# Antibody Fv variants against a Bacillota 4Fe-4S ferredoxin

Target, a 4Fe-4S ferredoxin from Bacillota (possibly one domain of the protein): MVGHSELKDRSEATTSTADQDQRFSVERWATARGSWTLFPELCKGCGLCIERCPVDVIKWSPELGAYGTNRVTVKAEGCITCKICAYYCPDAAISVTVR

Starting antibody Fv, heavy and light variable domains: VH: QVQLKQSDAELVKPGASVKISCKASGYLFFDRQKHWVKQKPEQGLDWIGYIVPLLGYIKYNEKFKDKVTLTADKSSSTASMHLNSLTSEDSAVYFCKRKKTTQFYWGQGTTLTVSS VL: DILMTQSHKFMSTSVGDRVSITCKASQDIEGDIAWYQQKPGRSPKVLIYSASKRYTGVPDRFTGSGSGTDFTLTISNVQSEDLTDYFCQQYDYQTQTFGVGTKLELK

Here is the predicted structure of the unmutated complex.
């Protein structure tokens, strides 16, 4: 039996790629049933994911996005891994995985 | 115009069950949380729980999970709360409410009186 | 459970005064707090959401402030219709909890 701990802290969300491709960074949170992942360089701050989240766990981040616009973040503790936010994101900035 | 209309006041005997309904109009019913709140005089407001009709997802306040069952009927845009095994402690005004980002809509309230 | 504590159940004020009602959360809720006004026999009416944003139609004399755990609703130039009940509510996560309320009275 293998138990493991997923990312539980936003400060640990940078499972980064090579530094030479500075467009590709990842912020990943563990949820009860999987993970919620943001690609901050893709998020343009449209807010659709906030509007559509059925459990209201997606919020504006205090940090700005790569383009100086708003970006989103998640309260992963309450995420039910329904994938609705990923479905509606026009910029494919959100990925939701069920384990 | 968003509107939440609740069922009429109820006067019931101890031990009975009751259903309080909340009909929504003016928005898409199925993709929003429908919350329920209990208000007794002097004791303030107690959050009961919510249902997300689209997903059938329900979250209860542990305090109420053995007293209350939440349901939703998408075709009639109606959320319902079933209270069982009524006692005088269940006498209160019950509100349904919708919360989504910047929208805070409350039903008019349904008064439940459990008469011994 | 996140407890929302309003330290004063009653506060006395006069028309024209400035009054501040406080609410303390038992843990950090960032700014996910709403303030309500409720008159007897009526549904709660939201005044402030997101700690400091006035809801549509709410007069400028109502302001909200604070973040984290300590929040304040301030009523400047109190009017006679403002002498009623006020309470806070957290909505930071999937749950909601309410303060017990503060009744604003003439004195």

The site combined charged residues in short helices with largely nonpolar loops. At the start, heavy-chain R32 formed a salt bridge with target E51, and heavy-chain Q33 hydrogen-bonded to the backbone of target P54. Heavy-chain Q33, L55 and Y57 lay against target loop residues V55, C82 and I80, respectively. In CDR-L3, light-chain D92 paired with target K75, light-chain Y93 rested on target K75 and E77, and light-chain Q94 met target G78.

Numbering is sequential along each chain. All structures and binding outcomes here were predicted, and none was measured. The starting design was the first running best.

1. Heavy-chain Y50F with light-chain D32Y had a likely neutral binding outlook. Heavy-chain F50 sat more fully on target V55 than the tyrosine had, and light-chain Y32 reached target K59, where the aspartate had no lasting contact. Heavy-chain Q33 left target V55 and light-chain Q94 left target G78, so gains and losses may have cancelled. Neither edit was kept.

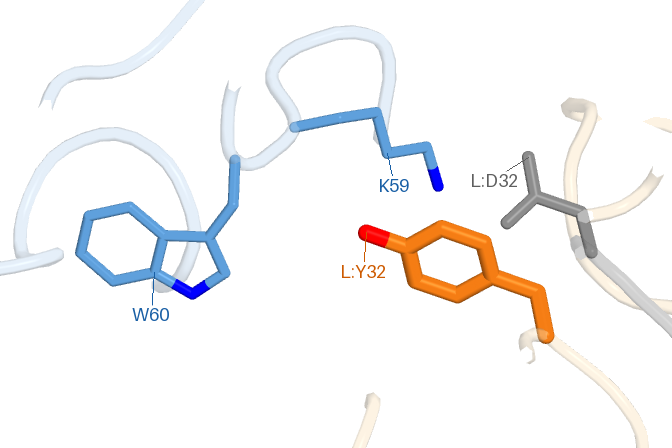
Light-chain D32Y near target K59 and W60, with the old side chain gray, the new one orange and target residues blue. Each close-up shows one of several predicted models, with close polar atoms joined by dashes; the text counts only contacts that most of the models share.

2. In this binder, heavy-chain L55E with light-chain Y91I reduced predicted binding. The CDR-H2 glutamate kept the leucine's contact with target C82 and added I80, but put a charge on a nonpolar surface, plausibly at a desolvation cost. Light-chain position 91 stayed clear of the target, while heavy-chain R32 lost its salt bridge to target E51. The starting design stood.

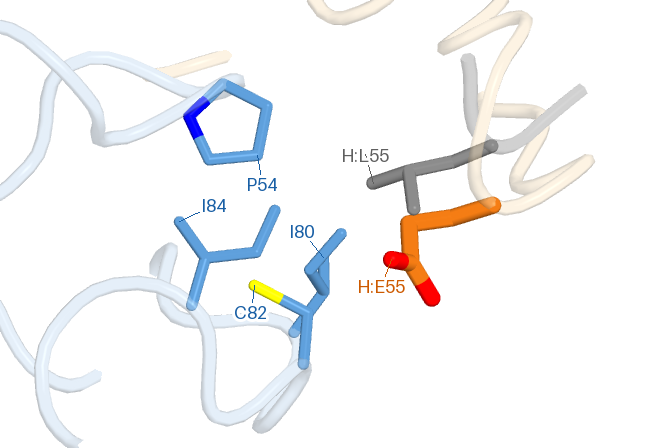
Heavy-chain L55E beside target P54, I80, C82 and I84.

3. For the modelled complex, light-chain E30D with D32N was an affinity-neutral change. In CDR-L1, E30 had only grazed target K75 and D32 had no settled partner. Neither replacement found one, which probably explains the small effect, although light-chain Q94 gained contact with target V55. The edits were dropped.

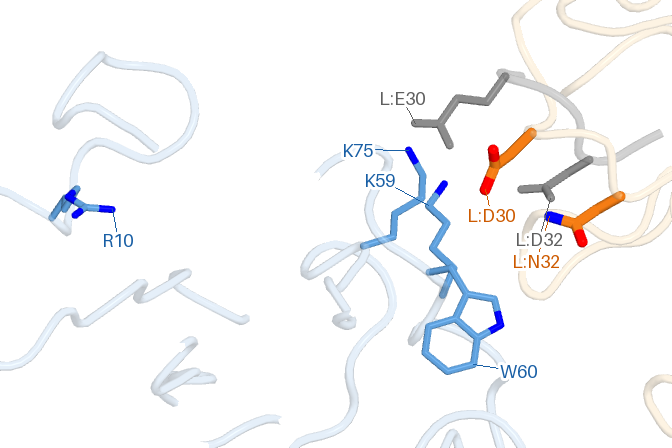
Light-chain E30D and D32N with target R10, K59, W60 and K75.

4. The variant with heavy-chain L54W and Y57R and light-chain Y93W was predicted to bind far less strongly. No reliable bound arrangement emerged, so its contacts could not be read. Heavy-chain L54 had merely brushed target I84, but the two tyrosines had covered target I80, K75 and E77. Disturbing both may have cost too much, and the variant was discarded.

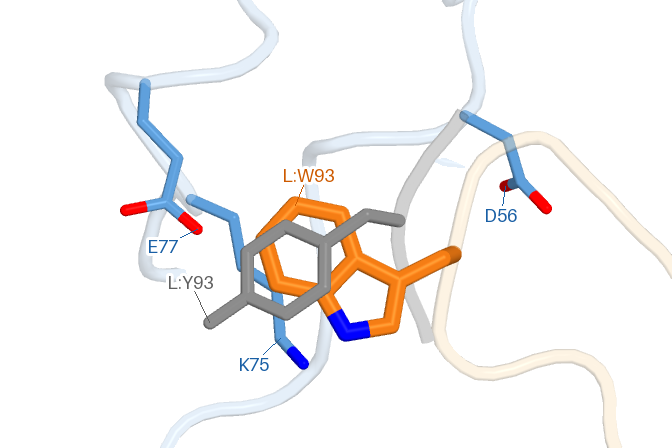
Light-chain Y93W with target D56, K75 and E77.

5. Heavy-chain R32Y and light-chain Q94R were examined together, and predicted binding was enhanced. The contacts did not explain this. The CDR-H1 tyrosine gave up the salt bridge to target E51 and only skimmed target R52, the light-chain arginine lost target G78, and heavy-chain Q33 came off target V55. The variant became the running best, carrying both edits forward.

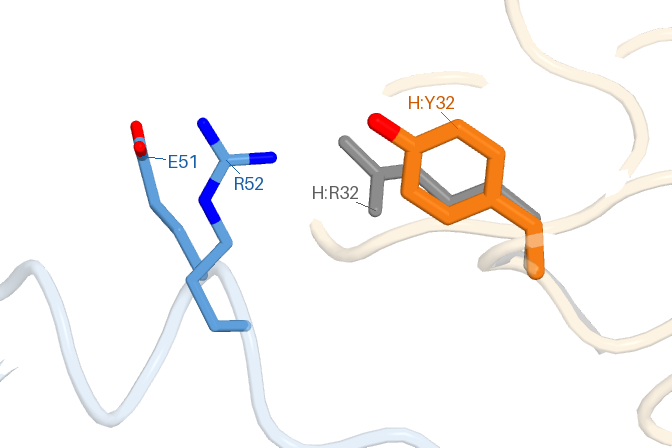
Heavy-chain R32Y beside target E51 and R52.

6. Heavy-chain Y57L with light-chain E30Q and Y93D had a strongly negative predicted outlook, and the complex could not be placed reliably. In the running best, heavy-chain Y57 covered target V55 and I80, and light-chain E30 paired with target K75. Light-chain Y93 spread over target V57, K75, E77 and G78 and hydrogen-bonded to E77. Removing the rings and the charge pair, while introducing an acid near target E77, could all have contributed. Nothing was retained.

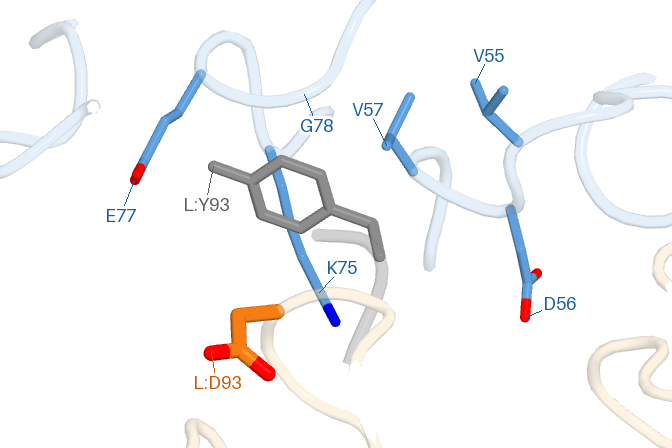
Light-chain Y93D among target V55, D56, V57, K75, E77 and G78.

7. Heavy-chain L54Q and L55I with light-chain Y93R lowered computed binding and were not kept. Light-chain R93 formed a salt bridge with target E77 but lost the tyrosine's wider coverage. Heavy-chain Q54 stayed marginal at target I84, and heavy-chain I55 traded target P54 for glancing contact with I80 and C82. As the binder shifted, heavy-chain K100 gained backbone partners at target I50 and E51, but heavy-chain Y57 left target V55 and light-chain D32 lost its pairing with target K59.

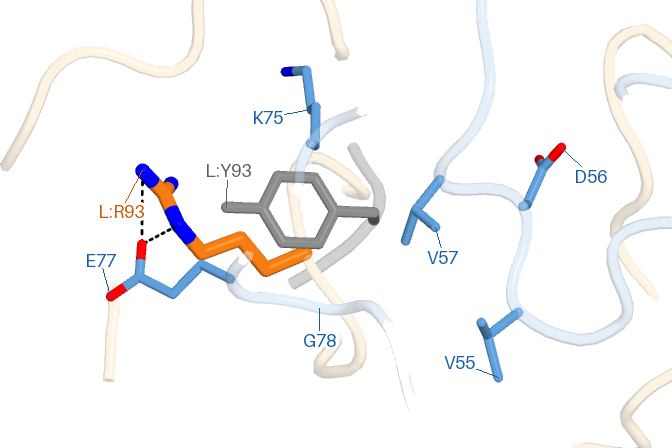
Light-chain Y93R among target V55, D56, V57, K75, E77 and G78.

8. In the predicted complex, heavy-chain L54F with light-chain Y93K was affinity-reducing. The phenylalanine lost the leucine's faint touch on target I84. The lysine paired with target E77 but abandoned V57, K75 and G78, and the binder again shifted, pulling heavy-chain Y57 off target V55. A charge pair seemed a poor substitute for the ring's broad surface. The running best was unchanged.

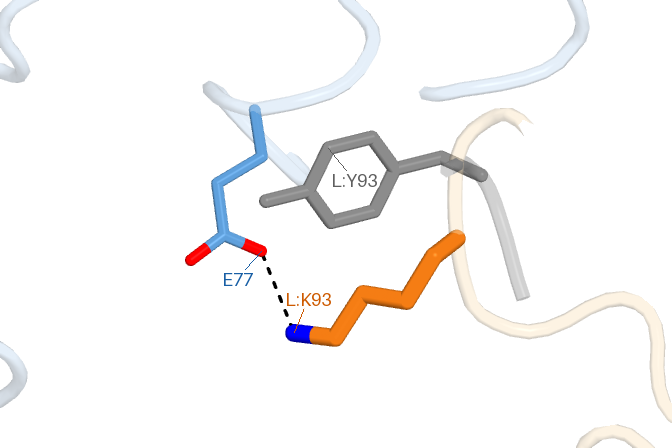
Light-chain Y93K at target E77, with the old binder laid onto the new pose.

9. The heavy-chain D31T and Y32F variant was expected to bind less strongly and was set aside. T31 remained peripheral, near target R52 and P54, while F32 moved from the edge of R52 onto P54. Heavy-chain Q33 and K100 gained hydrogen bonds to the target backbone, and heavy-chain T101 lost target I50. The contacts gave no clear reason for the decline.

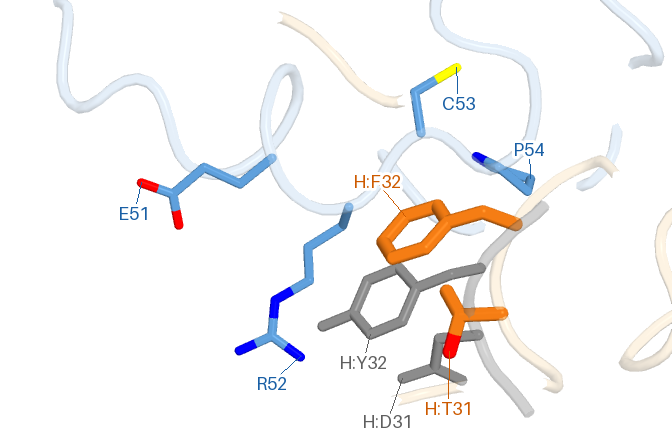
Heavy-chain Y32F and D31T beside target E51, R52, C53 and P54.

10. Here heavy-chain Q33G and V52I were tested, and modelled binding was diminished. Q33 had lain against target P54 and hydrogen-bonded to its backbone, whereas glycine scarcely reached it. I52 kept the valine's contact with that proline. The binder shifted, and new salt bridges from light-chain D32 and D92 to target K75 apparently did not repay the lost grip on the P54–V55 loop. Both edits were dropped.

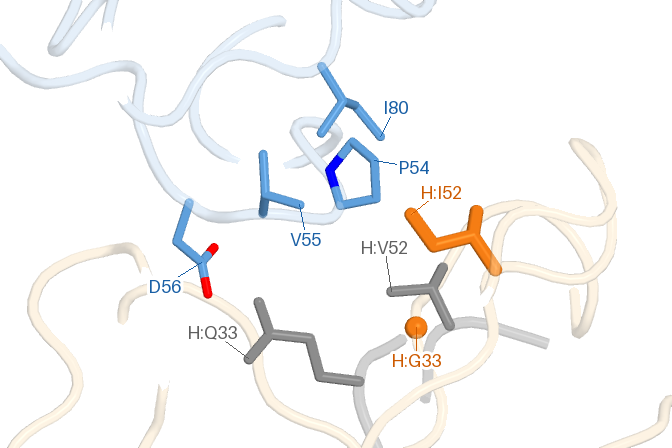
Heavy-chain Q33G and V52I near target P54, V55, D56 and I80.

11. Heavy-chain Y50L with light-chain Y93T had a likely negative binding outlook. The leucine gave up only a faint contact with target V55, but the small threonine lost everything the tyrosine had held around target E77, probably the greater cost. The binder moved, and light-chain E30 switched from target K75 to K59. The running best stood.

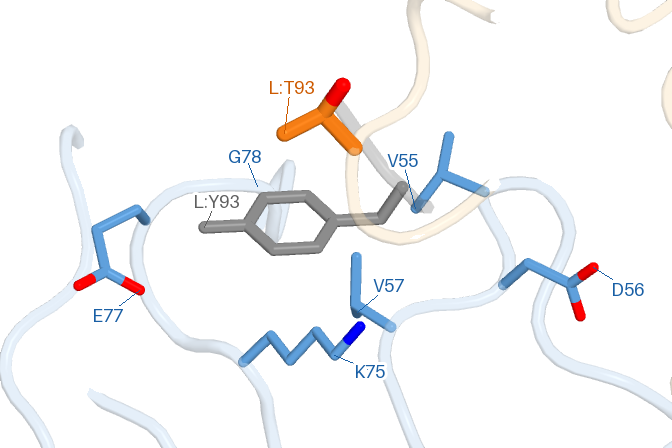
Light-chain Y93T with target V55, D56, V57, K75, E77 and G78.

12. In this binder, heavy-chain L55W with Y57F weakened predicted binding and was not adopted. The tryptophan extended the leucine's contact from target P54 to C82 and I84, and the phenylalanine still covered target V55 and I80. More nonpolar contact therefore brought no benefit, for reasons the contacts did not reveal.

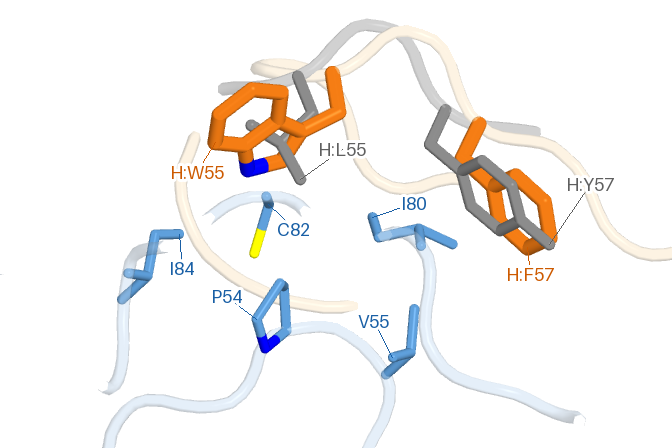
Heavy-chain L55W and Y57F against target P54, V55, I80, C82 and I84.

13. Heavy-chain K100H with light-chain D92Y and R94T was predicted to be a large affinity-enhancing change. In CDR-H3, K100 had lain on target E51 close to the like charge of target R52. The mostly neutral histidine kept that packing and hydrogen-bonded to the E51 backbone, plausibly easing repulsion. Both light-chain positions had been unengaged, but now Y92 rested on target K75 and T94 hydrogen-bonded to target E77 through backbone and side chain. Heavy-chain Y32 settled onto target E51, C53 and P54, while heavy-chain Q33, V52 and L55 lost contacts with P54. No edit could be credited alone, and all three entered the running best.

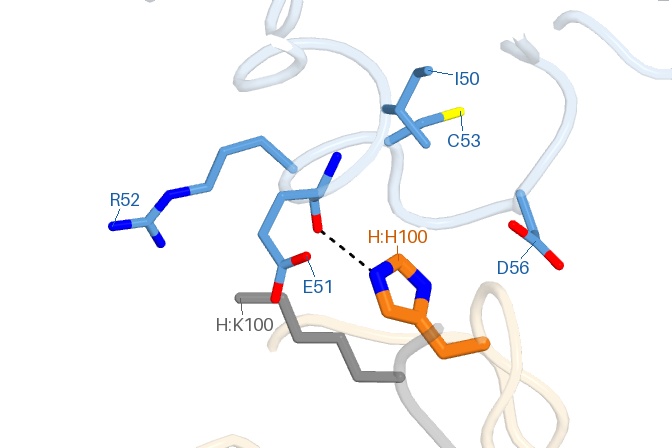
Heavy-chain K100H among target I50, E51, R52, C53 and D56.

14. The variant with heavy-chain H100E and light-chain Y93A was expected to bind much less strongly. The glutamate lost the histidine's hold on target E51, perhaps repelled by E51 and D56, and the alanine hardly reached target E77, where the tyrosine had rested. Heavy-chain Y32, Q33 and T101 also lost contacts with target C53, V55 and D56, respectively. The variant was discarded.

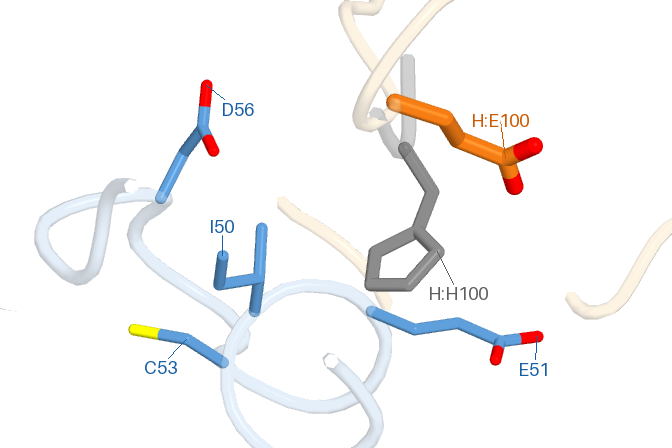
Heavy-chain H100E near target I50, E51, C53 and D56.

15. Heavy-chain Y50P and light-chain T94Q were examined next, and computed binding was essentially unaffected. The proline lost contact with target V55. The glutamine lost the threonine's side-chain hydrogen bond to target E77 but kept the backbone one. Neither original side chain appeared essential, though the running best retained both.

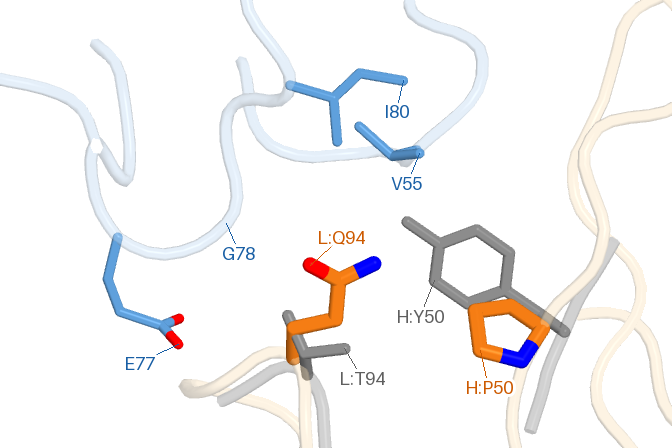
Light-chain T94Q and heavy-chain Y50P with target V55, E77, G78 and I80.

16. Heavy-chain Y50F with light-chain Y91R and Y93F had a sharply negative predicted outlook and gave no dependable complex. The three tyrosines had contacted target V55, K75 and E77, respectively, light-chain Y91 through a backbone hydrogen bond. Heavy-chain Y50F had been tolerated in variant 1, so suspicion fell on CDR-L3, where an arginine near target K75 might be repelled. None of the edits was kept.

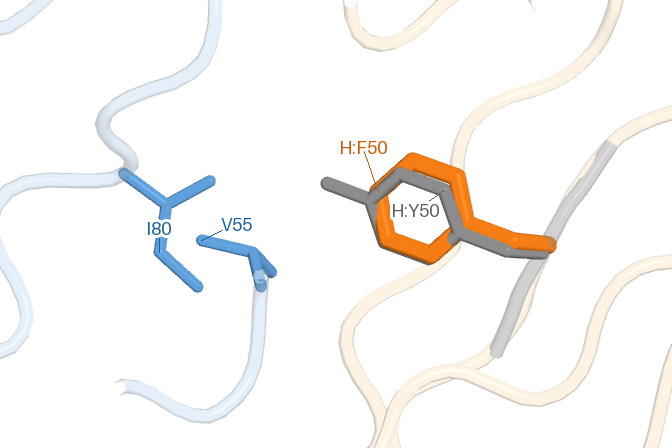
Heavy-chain Y50F near target V55 and I80, with the variant laid onto the earlier design's pose.

17. Heavy-chain Y50N and L55I with light-chain Y92R left predicted binding about the same. Heavy-chain N50 lost target V55, and heavy-chain I55 moved from target C82 and I84 to I80. Light-chain R92 exchanged packing on target K75 for a salt bridge to target E6, but sat near the like charge of target K59, which light-chain D32 now paired with. These trades may have balanced, and the running best stayed.

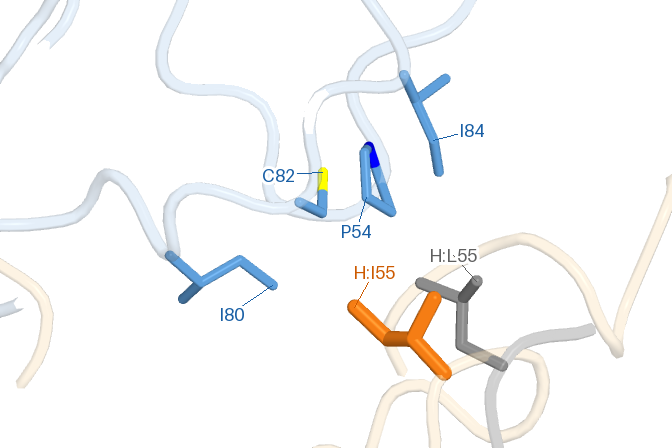
Heavy-chain L55I beside target P54, I80, C82 and I84.

18. For the modelled complex, heavy-chain L28N with light-chain E30D was affinity-enhancing, and both edits were kept. Heavy-chain position 28 had no stable target contact either way. The shorter light-chain D30 kept the salt bridge to target K59 and added a backbone hydrogen bond, while light-chain D32 also paired with that lysine. This closer fit was a plausible cause, though it was not isolated. E30D had brought no gain in variant 3, on an earlier design and with the neighboring acid removed.

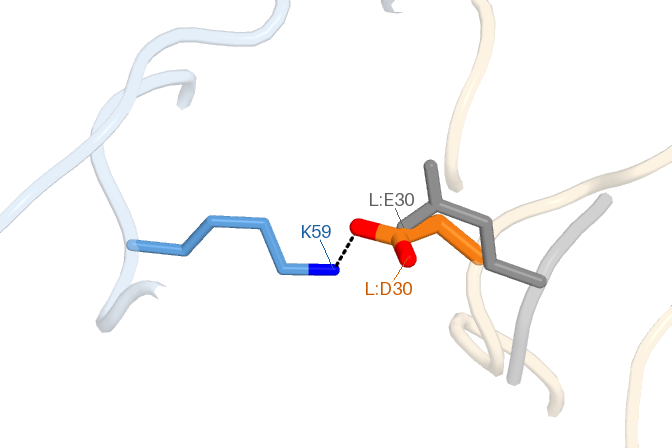
Light-chain E30D at target K59.

Variant 18 was the overall best, predicted to bind far better than the start and with a confidently modelled interface. It differed by heavy-chain L28N, R32Y and K100H and light-chain E30D, D92Y and Q94T.

Final sequence: VH: QVQLKQSDAELVKPGASVKISCKASGYNFFDYQKHWVKQKPEQGLDWIGYIVPLLGYIKYNEKFKDKVTLTADKSSSTASMHLNSLTSEDSAVYFCKRKHTTQFYWGQGTTLTVSS VL: DILMTQSHKFMSTSVGDRVSITCKASQDIDGDIAWYQQKPGRSPKVLIYSASKRYTGVPDRFTGSGSGTDFTLTISNVQSEDLTDYFCQQYYYTTQTFGVGTKLELK

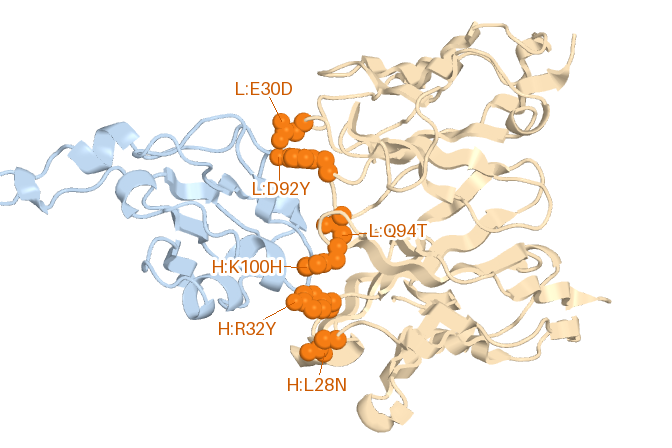
The whole final complex, with the target pale blue, the binder pale orange and side chains that differ from the start as orange spheres.

Along target I50 to D56, the predictions favored side chains that both pack and hydrogen-bond to the backbone: heavy-chain Y32, Q33 and H100. They were supported by heavy-chain T101 on target I50 and D56, a salt bridge from heavy-chain K99 to target D56, and heavy-chain Y57 on target I80. On the light chain, the predictions favored acids at 30 and 32 facing target K59 and K75, tyrosines at 91 to 93 along target K75 and E77, and a backbone hydrogen bond from 94 to target E77. Heavy-chain 50 and light-chain 92 and 94 tolerated some substitution.

Because edits always came in groups, the cautions are inferences. Every variant that replaced light-chain Y93 or heavy-chain Y57 was predicted to be worse, even when it gained a salt bridge or kept an aromatic ring. The predictions also argued against glycine at heavy-chain 33, glutamate or tryptophan at heavy-chain 55, and either lysine or glutamate at heavy-chain 100, where the target presents both charges and histidine appeared to fit best.